# Designing a minibinder against a phage KTSC domain protein

How do you grip a surface where lysines and arginines are interspersed with greasy side chains and exposed backbone? A binder has to cover the nonpolar parts while compensating any polar groups it strips of water. That is the problem posed by this KTSC domain containing protein from an uncultured Caudovirales phage.

Target sequence: MTELIAKPIVKNKMWIVESEGTKVGNIMSVDEGGVVYLHDDQRETFPTIKILQKKYNIEFVKAEKPKKEKLDTYEVYGFPTNSAPQNQVLDVQRYLPIYTKGSKSKSFFCAGYYIIKFSSTWVRAYCPKLITLNRYEYQGPFKTQERMVEAMREANGQ

Starting binder, 66 residues in three helices: GESLEEELQKIFDAAFNEYENNEYVFDEKILEKVFKRIKKVLKKFGEPNGFEFYFYKFLDFLFYDQ

Modelled complex:
């Protein structure tokens, strides 16, 4: 029997439910004053959050600010990152400084600053996922935020 | 191609980019913005009852798909 913890996402409206650090569901308030609990492909409705809490013995915790640790400066091929890089590789065809955040991770990130066009305008990006750069038009890598902002203003016609 | 899944993917990708730009700081305003965008897209495609499922998948994408 695993203890369940509900972490608030939107105050009094949305929670993630975890079991030992793994997401097992979520809880949402509905306009009619009840709540919906989604878990294991099941959708359950409760008149109050208290009834849901009692049924599953869920511990509701307060939202905590993420702890920001002082980070050492990290770089991948001269481009900054916000995390300790692993599996570093330079994609020479696209000139992308690629890394992962864990040795076994299959999620690739690109070091540096970028601008990306998700729809009609160019927006800032820092250390985006490689797959995002595969899906959308982008410019970069830039080594500094200032170069990125300059590129963004030019691309948006300012 | 404007499939439902393609439009939702754009919402997810843009939201994750904002999350990364804020140094992975949990930002309820980003989540509320995503909430509204998902509801709008689902209404556009005639699937308003799908919100909870797709928001669940967005939470996986944001917090656990790394």
């Amino acid at each position: 029997m695993t203890e369940l913890i509900a972490k608030p996402i939107v105050k009094n409206k949305m929670w993630i439910v975890e079991s030992e650090g793994t997401k097992v569901g979520n809880i949402m308030s509905v306009d009619e004053g009840g709540v919906v609990y989604l878990h294991d492909d099941q959708r359950e409705t409760f008149p109050t959050i208290k009834i849901l809490q009692k049924k599953y013995n869920i511990e509701f915790v307060k939202a905590e600010k993420p702890k920001k640790e002082k980070l050492d400066t990290y770089e991948v091929y001269g481009f900054p990152t916000n995390s300790a890089p692993q599996n570093q590789v330079l994609d020479v065809q696209r000139y992308l400084p690629i890394y992962t955040k864990g040795s076994k991770s299959k999620s690739f990130f690109c070091a540096g600053y970028y601008i990306i066009k998700f729809s009609s305008t160019w927006v800032r990006a820092y250390c985006p996922k490689l797959i995002t750069l595969n899906r959308y038009e982008y410019q970069g890598p830039f080594k500094t935020q200032e170069r990125m902002v300059e590129a963004m203003r030019e691309a948006n016609g300012q | 191609g404007e499939s439902l899944e393609e439009e939702l993917q754009k919402i997810f990708d843009a939201a994750f980019n904002e999350y990364e730009n804020n140094e992975y700081v949990f930002d309820e305003k980003i989540l509320e913005k995503v909430f509204k965008r998902i509801k709008k897209v689902l209404k556009k495609f005639g699937e308003p009852n799908g919100f909870e499922f797709y928001f669940y998948k967005f939470l996986d994408f944001l917090f656990y798909d790394q």

All structures and binding outcomes here are computer predictions, not measurements. Each mutant is built on the best design so far, the reference, and its mutations are kept only if it becomes the new reference. Residues belong to the binder unless marked as the target's.

## 1. A14I/Y24K/Y56S

Put simply, A14I/Y24K/Y56S is predicted to make this binder stick more tightly, and the mutant becomes the reference. On helix 3, S56 replaces aromatic packing with hydrogen bonds to target K23 and N26. I14 rests on target F118, as alanine did. These changes presumably outweigh K24, which trades a hydrogen bond to target K101 for an unfavorable meeting of positive charges.

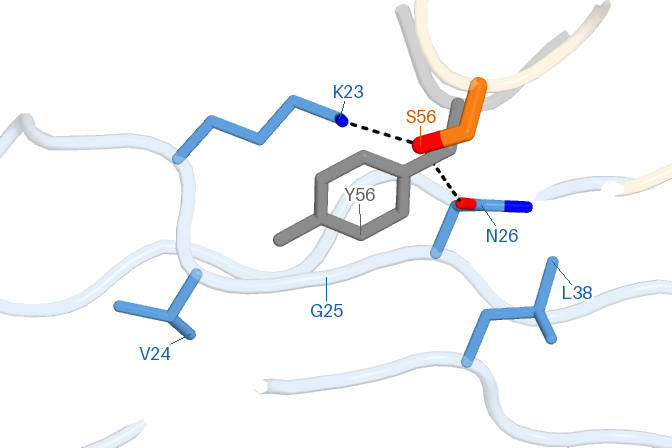
Y56S beside target K23, N26 and L38, with the old side chain gray, the new one orange and target residues blue. These views use one predicted model apiece and draw its polar contacts as dashes; the text counts only contacts that most of the models share.

## 2. E20I/D60Q/Y64Q

Once E20I/D60Q/Y64Q is introduced, predicted binding weakens. E20 and D60 give up salt bridges to target K101 and K23, respectively, while Q64 loses tyrosine's contacts with target I16, E18 and K23. Any of these losses could be responsible.

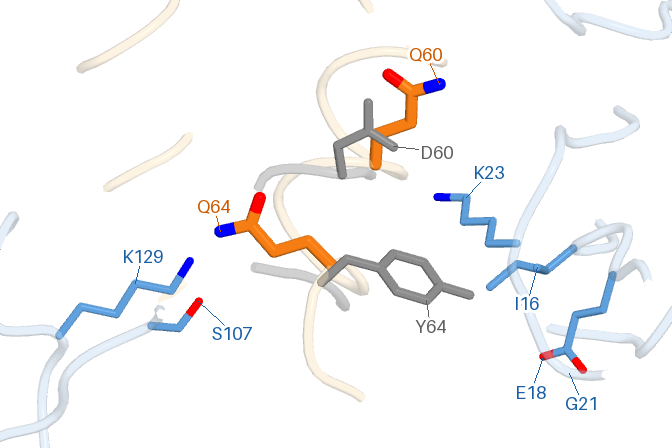
Y64Q and D60Q with target I16, E18, K23 and K129.

## 3. D13N/I14N/E28V

The complex bearing D13N/I14N/E28V is likely far looser than the reference complex. The mutant cannot be placed reliably, so only the old contacts offer clues: D13N removes the charge paired with target R135, and I14N puts a polar amide where isoleucine met target F118.

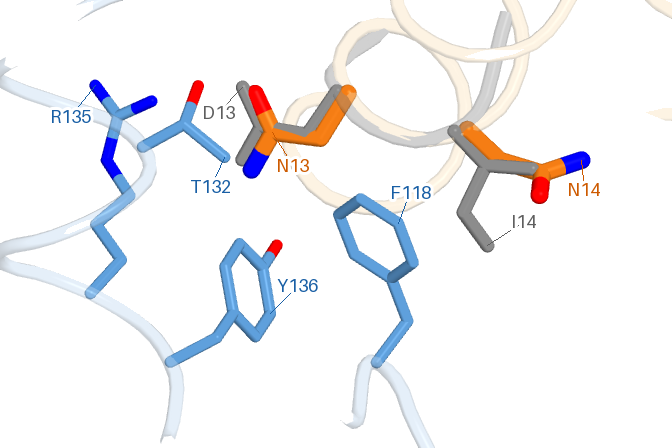
D13N and I14N laid onto the reference pose, near target F118, R135 and Y136.

## 4. F16Y/F61Y

F16Y/F61Y makes the modelled binder hold on more tightly, giving a new reference. Both rings still lie against target K129, and position 61 keeps its backbone hydrogen bond there. Hydroxyls may suit this polar neighborhood, but no new contact explains the gain.

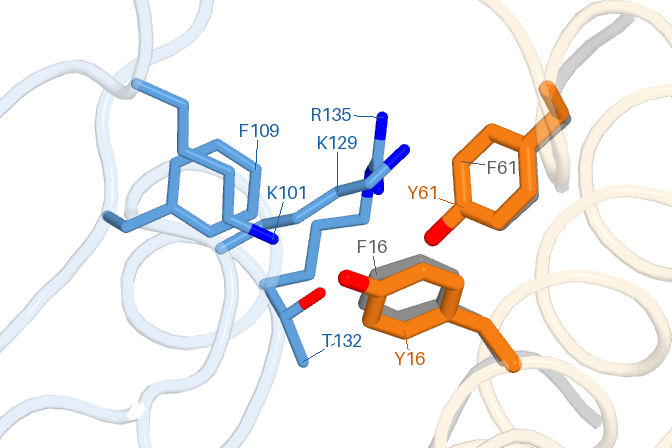
F16Y and F61Y with target K101, F109 and K129.

## 5. N17K/L31K/F51E

With N17K/L31K/F51E in place, the binder is predicted to be much weaker, and no dependable pose emerges. In the reference, N17 hydrogen-bonds to the backbone of target R124, while L31 and F51 cover target V10, M14 and M28. Charges plausibly suit these spots poorly.

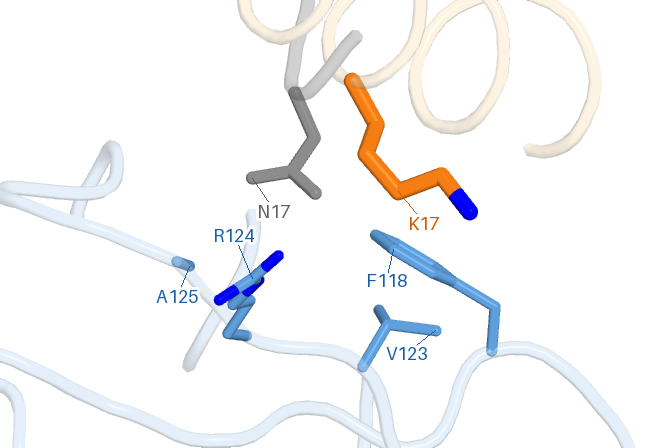
N17K with target F118, R124 and A125.

## 6. K10T/L31W/D65E

The complex formed with K10T/L31W/D65E is likely about as tight as before, so the reference stays. Position 10 only grazes the target either way, W31 finds nonpolar partners in target I9 and V10, and E65 still hydrogen-bonds to target S105. The interface chemistry seems broadly preserved.

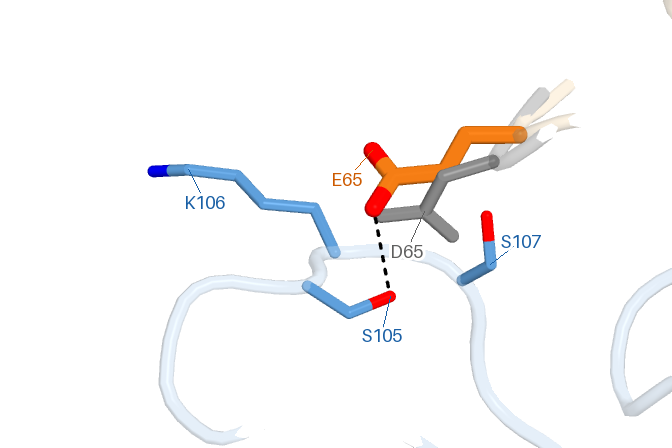
D65E beside target S105, K106 and S107.

## 7. E20S/K24L/Q66N

In short, E20S/K24L/Q66N is expected to make the binder stick far more tightly, and this mutant takes over as reference. The small S20 hydrogen-bonds to target N82 and the backbone of target Y126. L24 settles against target N82 and removes the positive charge beside target K101. Both are plausible contributors, whereas position 66 remains peripheral.

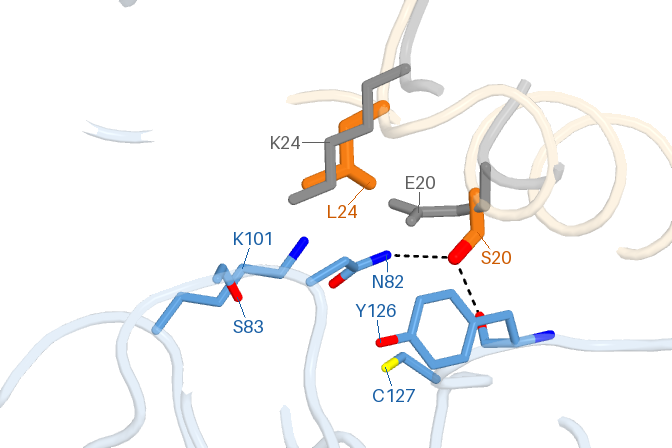
K24L and E20S with target N82, K101 and Y126.

## 8. N17V/F51H/E52W

Once N17V/F51H/E52W goes in, computed binding is weaker. V17 keeps its packing but cannot hydrogen-bond to the backbone of target R124. W52 covers more nonpolar surface but forfeits the salt bridge to target R43, and position 51 stays disengaged. Extra packing apparently fails to repay the lost polar pairings.

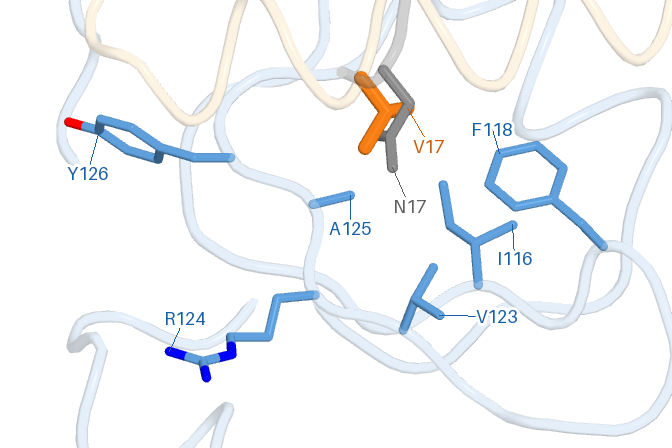
N17V with target F118, R124 and A125.

## 9. F35M/D65G

The complex carrying F35M/D65G is likely looser than the reference complex. On helix 2, position 35 shifts from target M28 to M14. Glycine loses the hydrogen bonds that D65 makes to the target's S105–S107 loop, and a new backbone bond to target K129 is probably a poor substitute.

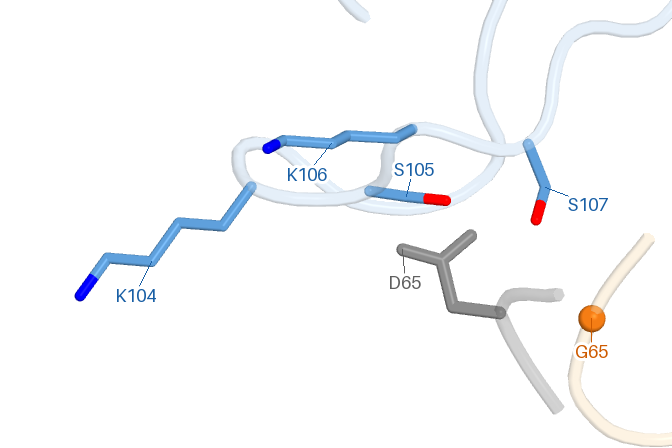
D65G beside target K104, S105, K106 and S107.

## 10. D13Q/E28K/Y64R

Put simply, D13Q/E28K/Y64R leaves the modelled binder sticking far less tightly. The salt bridges from D13 to target R135 and from E28 to target K13 vanish, as does the hydrogen bond from Y64 to target E18. Adding positive charge against a lysine-rich surface may compound the damage.

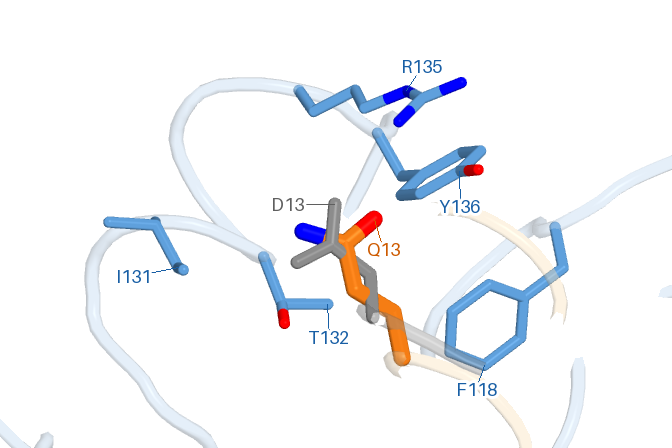
D13Q with target T132, R135 and Y136.

## 11. Y16I/E52A/L59M

Introducing Y16I/E52A/L59M gives a much weaker predicted binder. I16 loses tyrosine's hold on target K101, F109 and K129, and A52 cannot pair with target R43. M59 moves toward target I9 and I16, a reasonable nonpolar match that apparently cannot compensate.

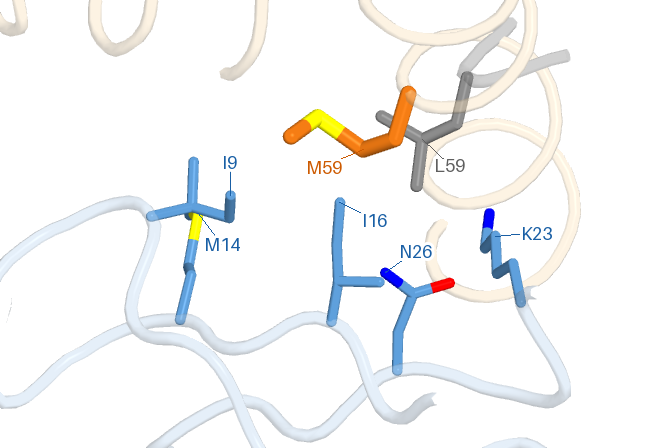
L59M with target I9, I16, K23 and N26.

## 12. K10E/E32L

The complex with K10E/E32L is likely looser than with the reference. Position 10 switches its hydrogen bond from the backbone of target F118 to target S119. L32 reaches target V10, but nearby E28 loses its salt bridge to target K13. Either mutation could carry the cost.

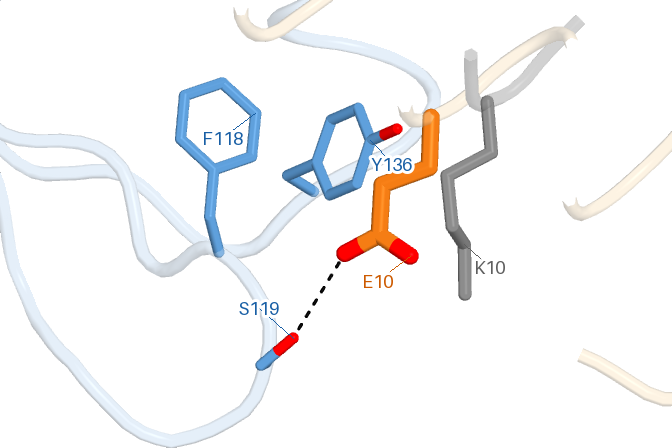
K10E with target F118, S119 and Y136.

## 13. Y16K/N21E/D27I

Y16K/N21E/D27I is predicted to loosen the binder's grip greatly. K16 retains only the contact with target K129, and position 27 stays marginal. E21 loses asparagine's hydrogen bonds to the target backbone at R124 and Y126, perhaps because a carboxylate cannot donate them.

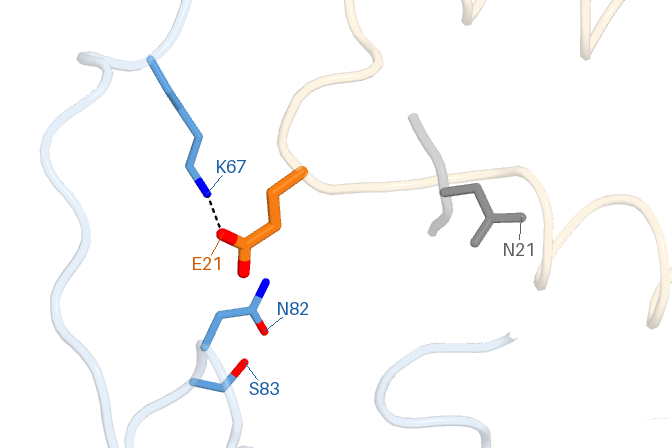
N21E with target K67, N82 and S83, the old binder laid onto the new pose.

## 14. L24G/F35Y/Y61F

Once L24G/F35Y/Y61F is introduced, expected binding is far weaker. G24 lets go of target N82 and Y35 of target M28, while F61 keeps the contacts with target K129. That casts suspicion on the first two mutations without isolating either.

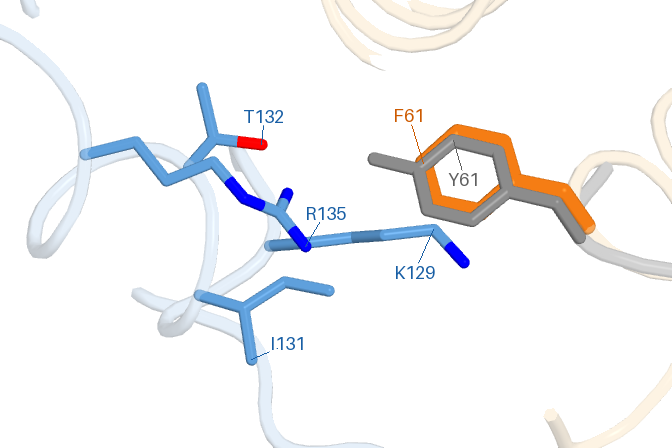
Y61F with target K129, I131, T132 and R135.

## 15. E2M/K10E

The complex bearing E2M/K10E is likely looser than the reference complex. Position 2 has no lasting target contact, and E10 again leaves the backbone of target F118 for target S119. Together with mutant 12, this suggests that glutamate suits position 10 poorly.

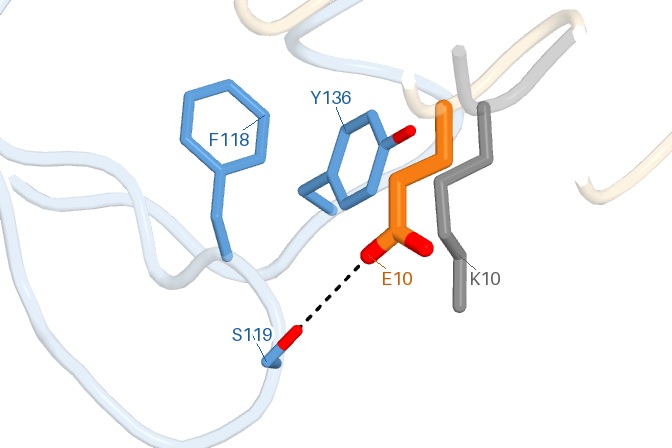
K10E near target F118, S119 and Y136.

## 16. D27P/Y61E/D65L

In plain terms, D27P/Y61E/D65L makes the modelled binder stick much less tightly. E61 only brushes target K129, where the ring had rested, and leucine cannot reproduce the hydrogen bonds of D65 to the target's serine-containing loop. P27 contributes little contact and might also distort its own loop.

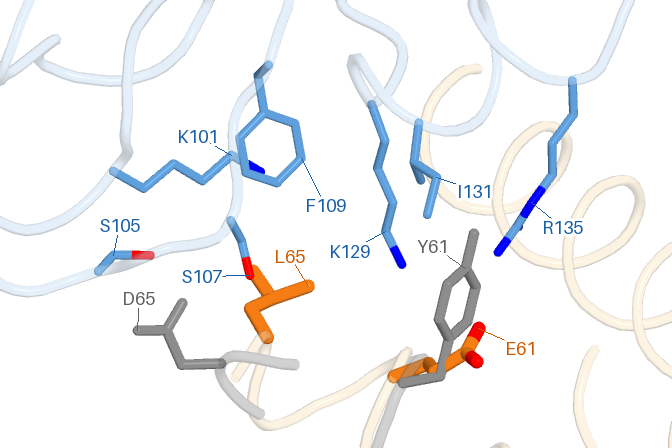
D65L and Y61E with target S105, S107 and K129.

## 17. Q9M/F63L

With Q9M/F63L, the binder becomes weaker by prediction. M9 leans on target R135 as glutamine did, but L63 largely loses phenylalanine's contact with target I9 and I16. The smaller side chain probably underfills this nonpolar patch.

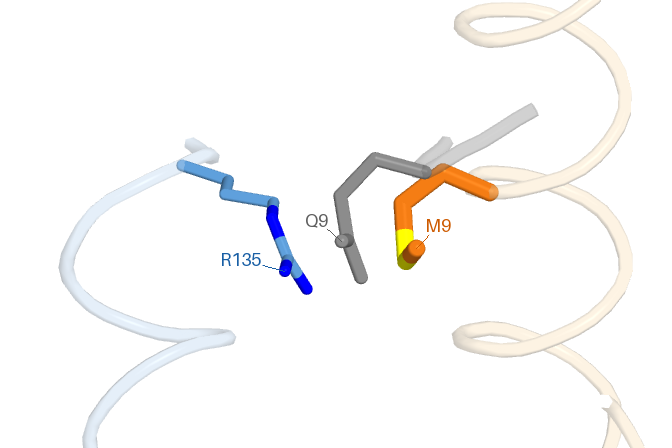
Q9M beside target R135.

## 18. N21H/D60N/D65F

The complex formed with N21H/D60N/D65F is likely far looser than with the reference. H21 touches target R124 without asparagine's backbone bonds, N60 reduces the salt bridge with target K23 to a hydrogen bond, and F65 leaves the target's S105–S107 loop. These polar losses may add up.

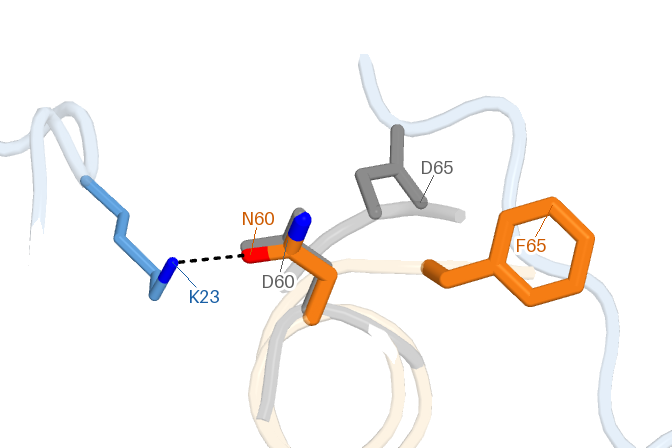
D65F and D60N with target K23, the old binder laid onto the new pose.

## 19. D13E/Y16F/L31V

Put simply, D13E/Y16F/L31V is predicted to make the binder stick far less tightly. E13 keeps the salt bridge to target R135 but loses target F118, F16 lacks the hydroxyl that bonds to target K101, and V31 no longer reaches target K13. Even conservative swaps seem costly in combination.

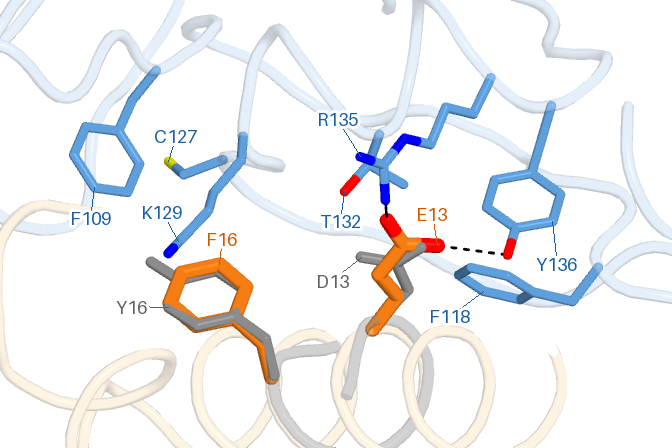
D13E and Y16F with target F109, F118, K129 and R135.

## What this target wants

The best design is mutant 7, which carries A14I/F16Y/E20S/Y24L/Y56S/F61Y/Q66N and is predicted to bind far more tightly than the starting binder.

Its sequence: GESLEEELQKIFDIAYNEYSNNELVFDEKILEKVFKRIKKVLKKFGEPNGFEFYFSKFLDYLFYDN

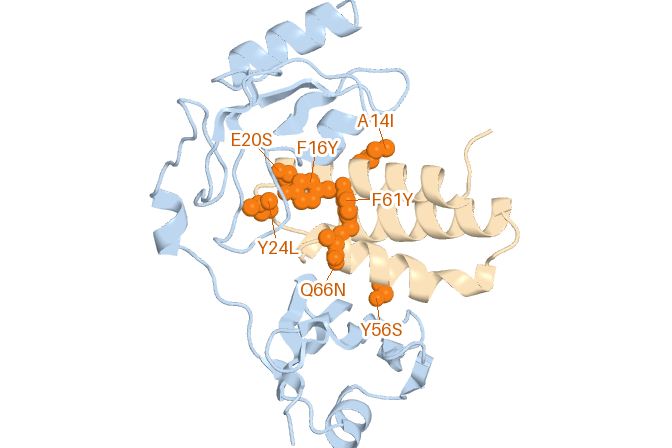
The whole final complex, target pale blue and binder pale orange, with side chains that differ from the start as orange spheres.

Because mutations came in groups, individual preferences are inferences. Along helix 1, the predictions favor aspartate at 13 for target R135 and Y136, a nonpolar residue at 14 for target F118, and tyrosine at 16 for target K101, F109 and K129. They also favor compact polar side chains, N17, S20 and N21, that bond to the target's backbone.

Elsewhere, they favor leucine at 24, substantial hydrophobes at 31 and 35, serine at 56, and aromatic rings at 61, 63 and 64. Acids at 28, 52 and 60 pair with target K13, R43 and K23, respectively, while aspartate or glutamate at 65 engages the loop around target S105.

The predictions argue against glutamate at 10, charges on the nonpolar patches, and trading salt bridges or backbone hydrogen bonds for greasy bulk.